The target is an ankyrin repeat protein from Ancylostoma, possibly a single domain of it.

Target sequence: MVDQQDNNQETPMHLVCHNGYMEAVSLLHEFGARLDILDEEERVSLHRAASEGQTAVVRQLVKWDKRLMVHKDEHGNTPLHLAAEYGKGLCYE

The binder is an antibody Fv with the starting sequence: VH: EVQLVQSGAEVKKPGASVKVSCKASGFDITKYLIHWVRQRPGQGLEWIGWISQRKGKTMFDPKFQGKARITVDASISTAYLELSRLRSDDTAVYYCSRLRKSYWGQGTLVTVSS VL: AVVMTQTPLSLPVTLGQPASISCKSSQSFDGDLGYYVLNWFQQRPGQSPKRLIYLTSSRISGVPDRFSGSGSGTDFTLKISRVEAEDLGVYYCWQDYNAVYTFGQGTKLEIK

Modelled complex:
């Protein structure tokens, strides 16, 4: 239930991490939401937070499970790679 | 539905080359790594390499460097593995795969014998 | 180059009993964090390999909780708490280091 995946294999945790909803992230984690569920692109919730520059969420997820920092999505990107791409996008905007 | 459909079995003599095809359906072949893996008779899986069309890059196990080539024809959603200078110990079933998602082709037996 | 060494290569089991498979890497991965990247495949007879475990201990969705992965440094273990008939087949550890993938030799889990 808490880790139910949608048609893109995304969990509620993926979505709230993407959007930076820290209260929801904390609540879902309190109810046992896994941080390591893979969406269709093999992304964990940390990838989703990093790709959108959600820094507070990124810090919290790493505190809870540092393994996530080294996970590569299907494209070979770690969350750090996606965070760097976010920063480049901001520079050019 | 994701599918990877490979070309049929091949019989080759030592010194020849072979080109195995892998047609993808159900996903955009240009967005994901396509891996090639072989399994020799009575042995385990051996990783050969991958191609990323998105990144324009290939990567190989060192023992296949210069022996294997991996290409993609995006217009027909097909990846290829080409092996050159075949030897008898290259006899194996060759698989294409979206490895991390456990999508595998059905395998292609390449037999190298004199 | 990284070498992944599995033991045993053949593991006879009795259904309902536990099983344990070891995988050792010839070198530690990318600093302290790199040891979290080990994966396990299951290949049932006549079937394609399926990923069971990633990040050393995370189960792919739908994998029964009788499967568990653990390890650190260069030493990793896959455990099955109670072997069922559907668990028979070959198990491979694998990892990628600098985008190069390496597989263990495989461990055949078979009826004693």
């Amino acid at each position: 239930m808490v880790d139910q995946q949608d048609n893109n294999q995304e969990t509620p945790m993926h979505l709230v991490c993407h959007n930076g909803y820290m209260e929801a992230v904390s609540l879902l984690h309190e109810f046992g939401a896994r941080l390591d569920i893979l969406d269709e692109e093999e992304r964990v919730s940390l990838h989703r937070a990093a790709s959108e520059g959600q820094t507070a969420v990124v810090r919290q997820l790493v505190k809870w499970d540092k393994r996530l920092m080294v996970h590569k999505d299907e494209h070979g990107n770690t969350p750090l790679h996606l965070a760097a791409e976010y920063g480049k996008g901001l520079c050019y905007e | 539905e994701v599918q990877l459909v490979q070309s049929g079995a091949e019989v080759k003599k030592p010194g020849a080359s072979v080109k195995v095809s892998c047609k993808a359906s159900g996903f955009d072949i240009t967005k994901y790594l396509i891996h090639w893996v072989r399994q020799r008779p009575g042995q385990g899986l051996e990783w050969i390499g991958w191609i990323s069309q998105r990144k324009g890059k290939t990567m190989f196990d060192p023992k296949f460097q210069g022996k294997a080539r991996i290409t993609v024809d995006a217009s027909i959603s097909t990846a290829y593995l080409e092996l050159s200078r075949l030897r008898s110990d290259d006899t194996a079933v060759y698989y294409c795969s979206r490895l991390r998602k456990s999508y595998w082709g059905q395998g292609t037996l390449v037999t190298v014998s004199s | 180059a990284v070498v992944m060494t599995q033991t045993p290569l053949s593991l006879p089991v009795t259904l309902g009993q536990p099983a344990s498979i070891s995988c050792k890497s010839s070198q530690s991965f990318d600093g302290d964090l790199g040891y979290y990247v080990l994966n396990w495949f299951q290949q049932r007879p006549g079937q394609s390999p399926k990923r069971l475990i990633y990040l050393t201990s995370s189960r792919i969705s739908g994998v029964p909780d009788r499967f568990s992965g653990s390890g650190s440094g260069t030493d990793f273990t896959l455990k099955i708490s109670r072997v069922e008939a559907e668990d028979l087949g070959v198990y491979y550890c694998w990892q990628d280091y600098n985008a190069v993938y390496t597989f263990g030799q495989g461990t055949k889990l078979e009826i004693k």

The site comprises a helical stretch, Lys66 to Val70, and loops rich in acidic residues, including Asp36, Glu42 and Glu74. Binder residues carry H: for the heavy chain or L: for the light, and target residues have no prefix. Numbering is sequential along each chain. All structures and changes in binding here are computed, not measured.

## Trial 1: CDR-L2

With L:serine 58 to aspartate, the binder likely ranks far below the starting design, which remains the current lead. The serine hydrogen-bonds to Asp36 and Arg67. Aspartate forms a salt bridge with Arg67 but sits near Asp36 and Asp65, where repulsion probably outweighs that gain.

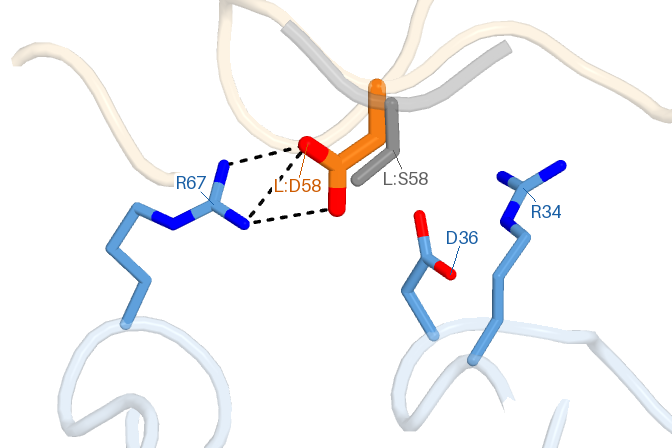
L:serine 58 (gray) to aspartate (orange), with target Arg34, Asp36 and Arg67 in blue. Each close-up shows one of several predicted models, with close polar atoms joined by dashes; the text goes by what most predictions agree on, which may be fewer bonds.

## Trial 2: CDR-H2, L1 and L3

The mutant with H:arginine 54 to lysine, L:tyrosine 36 to glutamine and L:tyrosine 97 to phenylalanine should bind much as the current lead does. H:Arg54's faint contact with His75 and L:Tyr36's packing against Arg67 disappear, while L:97 has no lasting contact either way. L:Val37 now meets Arg67 and H:Lys101 pairs with Glu42, perhaps compensating. The edits are dropped.

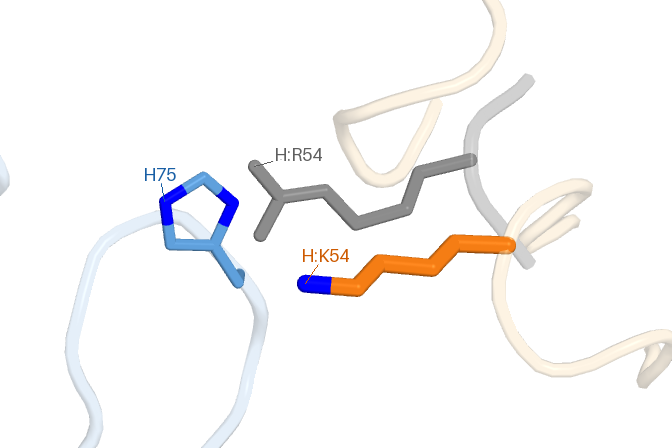
H:arginine 54 to lysine, near target His75.

## Trial 3: CDR-H1, H3 and L1

Predicted binding with H:tyrosine 32 to valine, H:arginine 98 to leucine and L:tyrosine 36 to leucine worsens. Valine reaches Glu74 but no longer His75, H:Leu98 cannot keep the salt bridge to Glu74, and L:Leu36 leaves Arg67. H:Arg100 also loses its hydrogen bond to the Lys72 backbone. A new bridge from H:Lys101 to Glu74 apparently cannot cover these losses.

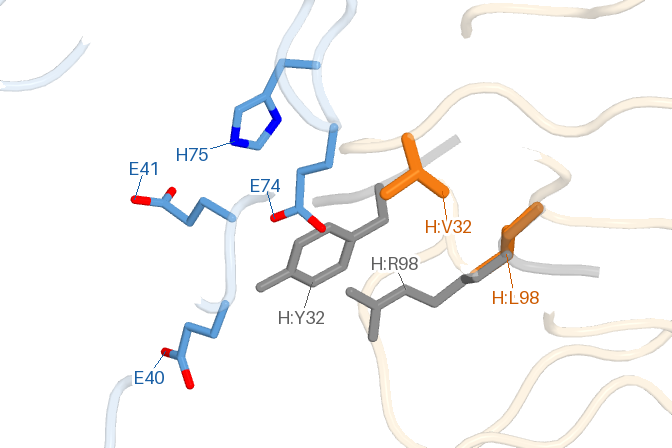
H:tyrosine 32 to valine and H:arginine 98 to leucine, near target Glu74 and His75.

## Trial 4: CDR-H3 and L2

H:arginine 98 to lysine, L:leucine 55 to isoleucine and L:arginine 59 to leucine send predicted binding sharply down. In the current lead, H:Arg98 pairs with Glu74, L:Leu55 lies against Arg67 and His71, and the backbones of L:Leu55 and L:Arg59 hydrogen-bond to Arg67 and Arg34 respectively. The variant cannot be placed reliably on the target, so the cause is unresolved.

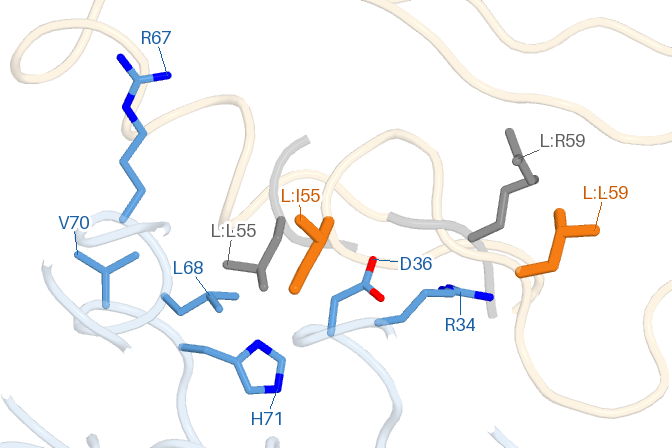
L:leucine 55 to isoleucine and L:arginine 59 to leucine, near target Arg34, Arg67 and His71.

## Trial 5: CDR-H1, H2 and L2

With H:leucine 33 to asparagine, H:arginine 54 to lysine and L:isoleucine 60 to alanine, the binder likely ranks alongside the current lead. The old residues only graze Glu74, His75 and Leu38 respectively, so losing those contacts plausibly costs little. H:Lys101 again pairs with Glu42. The edits are not kept.

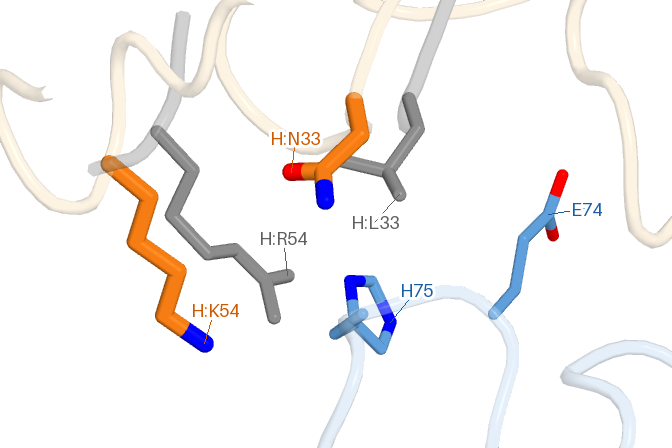
H:arginine 54 to lysine and H:leucine 33 to asparagine, near target Glu74 and His75.

## Trial 6: Light framework, CDR-L2 and L3

The mutant with L:tyrosine 54 to proline, L:leucine 55 to aspartate and L:aspartate 96 to histidine should bind far less avidly than the current lead. No dependable complex emerges. Proline removes a side chain that covers Asp36, Leu38 and His71, aspartate puts charge at a packing position, and histidine lacks the negative charge that pairs with Lys72. Any could be responsible.

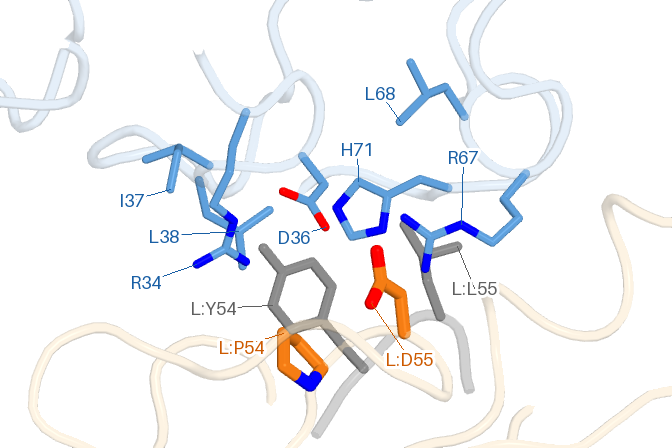
L:tyrosine 54 to proline and L:leucine 55 to aspartate, overlaid on the earlier pose near target Asp36, Leu38 and Arg67.

## Trial 7: The heavy-chain loops

Predicted binding with H:leucine 33 to tyrosine, H:serine 52 to asparagine and H:arginine 100 to glutamine improves, and this variant becomes the current lead. Where leucine only grazes Glu74, the tyrosine ring rests against His75, a plausible but unisolated source of the gain. H:Asn52 makes no lasting contact, and H:Gln100 stays against Glu42 but loses the bond to the Lys72 backbone. The H:Lys101 bridge to Glu42 appears too, though it accompanies no gain in trials 2 and 5.

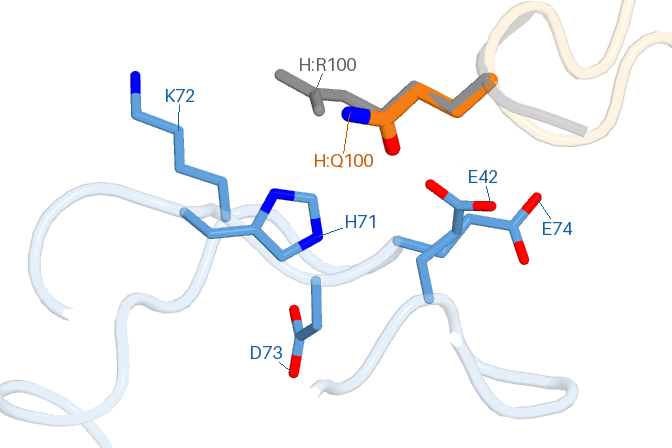
H:arginine 100 to glutamine, near target Glu42 and Lys72.

## Trial 8: CDR-H1, light framework and CDR-L2

H:tyrosine 32 to asparagine, L:tyrosine 54 to alanine and L:serine 58 to arginine take predicted binding far below the current lead's. The edits remove one ring lying on Glu41, Glu74 and His75 and another on Asp36 and Leu38, and arginine may crowd or repel Arg67. Without a reliable modelled complex, these explanations stay tentative.

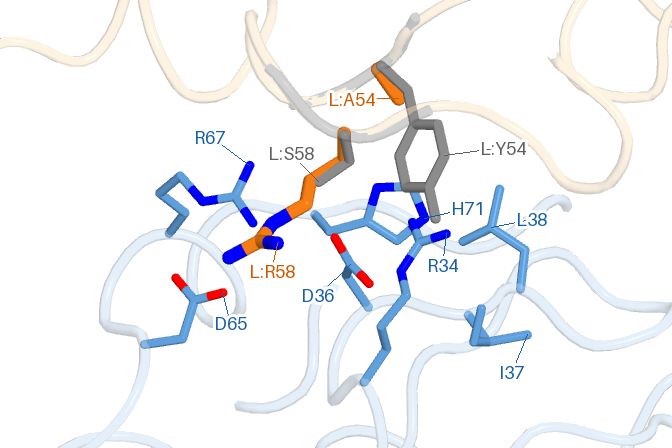
L:serine 58 to arginine and L:tyrosine 54 to alanine, overlaid on the earlier pose near target Asp36, Leu38 and Arg67.

## Trial 9: CDR-L1 and L2

With L:tyrosine 35 to phenylalanine, L:leucine 55 to lysine and L:serine 58 to asparagine, the binder likely ranks far below the current lead. Each original residue touches Arg67 in that lead. The variant's placement is uncertain, but lysine may repel Arg67, and asparagine may not reproduce serine's hydrogen-bond geometry.

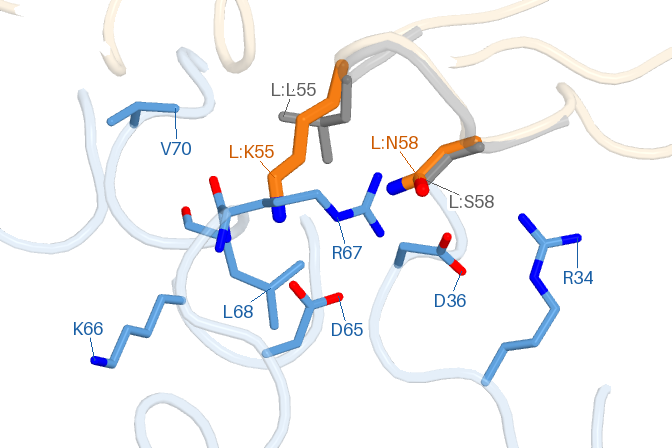
L:leucine 55 to lysine and L:serine 58 to asparagine, overlaid on the earlier pose near target Asp36 and Arg67.

## Trial 10: CDR-H1, L1 and L2

The mutant with H:tyrosine 33 to phenylalanine, L:tyrosine 35 to glutamine and L:serine 61 to leucine should bind more avidly, and it becomes the current lead. H:Phe33 keeps His75 and also reaches Gly76. L:Leu61 trades a hydrogen bond to Gln5 for packing against Gln5 and Ile37, while L:Gln35 lets go of Arg67. Added nonpolar contact may explain the gain, though no edit is tested alone.

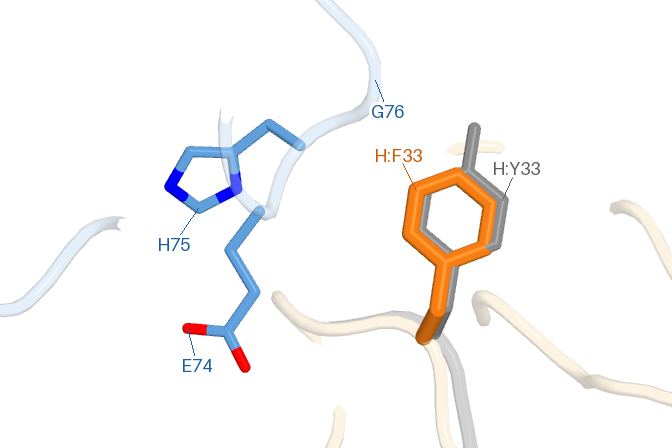
H:tyrosine 33 to phenylalanine, near target His75 and Gly76.

## Trial 11: CDR-H1, H2 and L2

Predicted binding with H:phenylalanine 33 to leucine, H:glutamine 53 to proline and L:leucine 61 to serine worsens greatly. Back at their starting identities, H:33 merely brushes Glu74, His75 and Gly76, and L:61 only skims Gln5. This fits a role for the lost packing, but proline, although out of steady contact, could also distort CDR-H2.

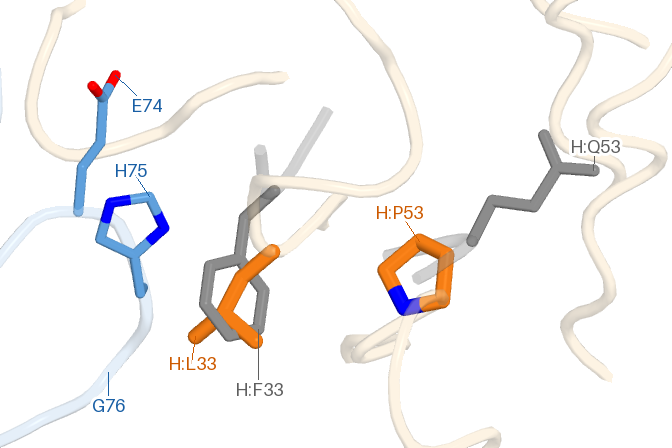
H:phenylalanine 33 to leucine and H:glutamine 53 to proline, near target Glu74, His75 and Gly76.

## Trial 12: CDR-H3 and L2

H:arginine 98 to glycine, L:leucine 55 to phenylalanine and L:leucine 61 to alanine bring predicted binding steeply down. Glycine cannot form the Glu74 salt bridge, phenylalanine may be too bulky beside Arg67 and His71, and alanine offers Gln5 and Ile37 less surface. The modelled complex is too uncertain to distinguish these causes.

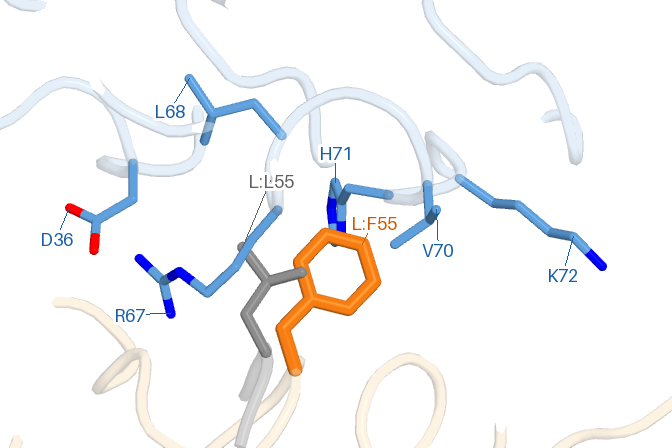
L:leucine 55 to phenylalanine, overlaid on the earlier pose near target Arg67 and His71.

## Trial 13: CDR-H1 and L2

With H:lysine 31 to leucine, H:phenylalanine 33 to histidine and L:leucine 55 to glutamine, the binder likely ranks far below the current lead. H:31 loses its backbone hydrogen bond to His75, and the smaller, more polar H:His33 scarcely meets His75 and Gly76. L:Gln55 gains hydrogen bonds to His71 and the Asp36 backbone but abandons Arg67, and H:Lys101 loses its Glu42 bridge. The new polar contacts seem a poor exchange.

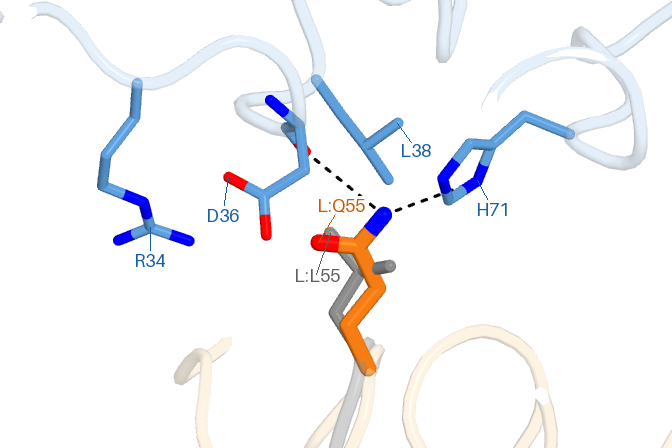
L:leucine 55 to glutamine, with the old binder overlaid on the new pose near target Asp36 and His71.

## Trial 14: CDR-L3

The L:alanine 99 to glycine mutant should bind more avidly, and it becomes the current lead. Neither residue steadily touches the target. H:Lys101 gains a hydrogen bond to the Glu40 backbone, but it also does so in trials 11 and 13, so contacts alone do not explain the result. Glycine may let the loop settle more comfortably.

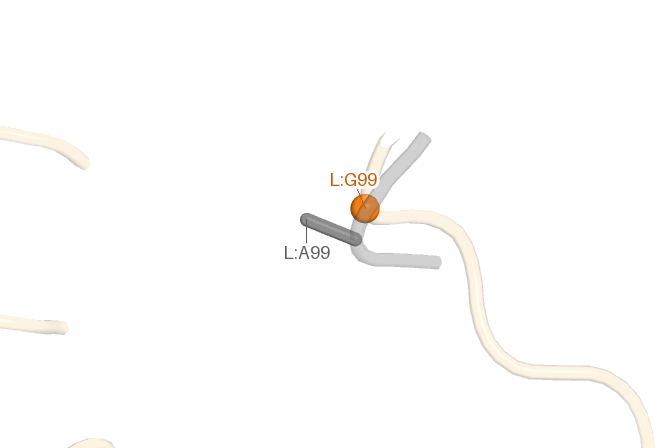
L:alanine 99 to glycine, with no target residue near enough to draw.

## Trial 15: Light framework

Predicted binding with L:tyrosine 54 to glutamate worsens greatly. Tyrosine hydrogen-bonds to the Asp36 backbone and lies against Asp36 and Leu38. The variant has no trustworthy placement, but glutamate presumably forfeits that packing and brings negative charge to an acidic loop.

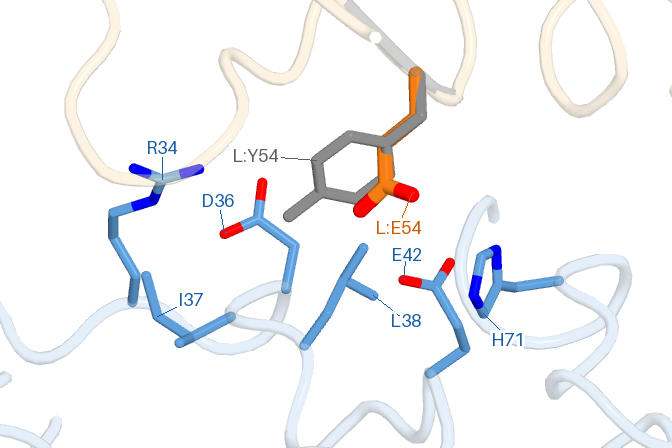
L:tyrosine 54 to glutamate, overlaid on the earlier pose near target Asp36 and Leu38.

## What the target asks of a binder

The best design comes from trial 14 and is predicted to bind far better than the start. It carries H:Phe33, H:Asn52, H:Gln100, L:Gln35, L:Leu61 and L:Gly99.

Final sequence: VH: EVQLVQSGAEVKKPGASVKVSCKASGFDITKYFIHWVRQRPGQGLEWIGWINQRKGKTMFDPKFQGKARITVDASISTAYLELSRLRSDDTAVYYCSRLQKSYWGQGTLVTVSS VL: AVVMTQTPLSLPVTLGQPASISCKSSQSFDGDLGQYVLNWFQQRPGQSPKRLIYLTSSRILGVPDRFSGSGSGTDFTLKISRVEAEDLGVYYCWQDYNGVYTFGQGTKLEIK

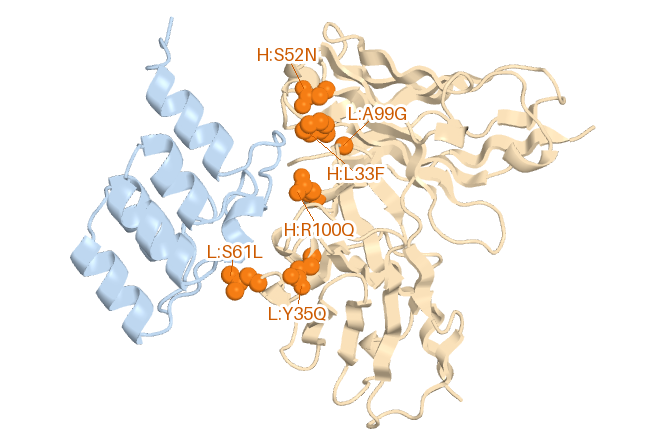
The final complex, with the target pale blue, the binder pale orange and side chains that differ from the start as orange spheres.

Around Asp36 and Arg67, the predictions favor aromatic L:Tyr54 and small, neutral, hydrogen-bonding L:Ser58, each supported by a single edit. They also favor keeping L:Leu55 against Arg67 and His71: every variant replacing it fares far worse, though always with other edits. Away from direct contact, glycine is preferred to alanine at L:99.

Grouped edits suggest aromatic rings at H:32 and H:33 against the Glu74 to Gly76 loop, with phenylalanine or tyrosine at H:33, and a nonpolar side chain at L:61 near Gln5. They likewise support keeping H:Arg98 opposite Glu74 and L:Asp96 opposite Lys72. L:Arg51 and H:Lys101 also face acidic residues, but are untested.

The predictions argue against acidic side chains near Asp36, even when they gain a salt bridge, and against trading the packing at L:54, L:55 or H:33 for smaller or more polar groups.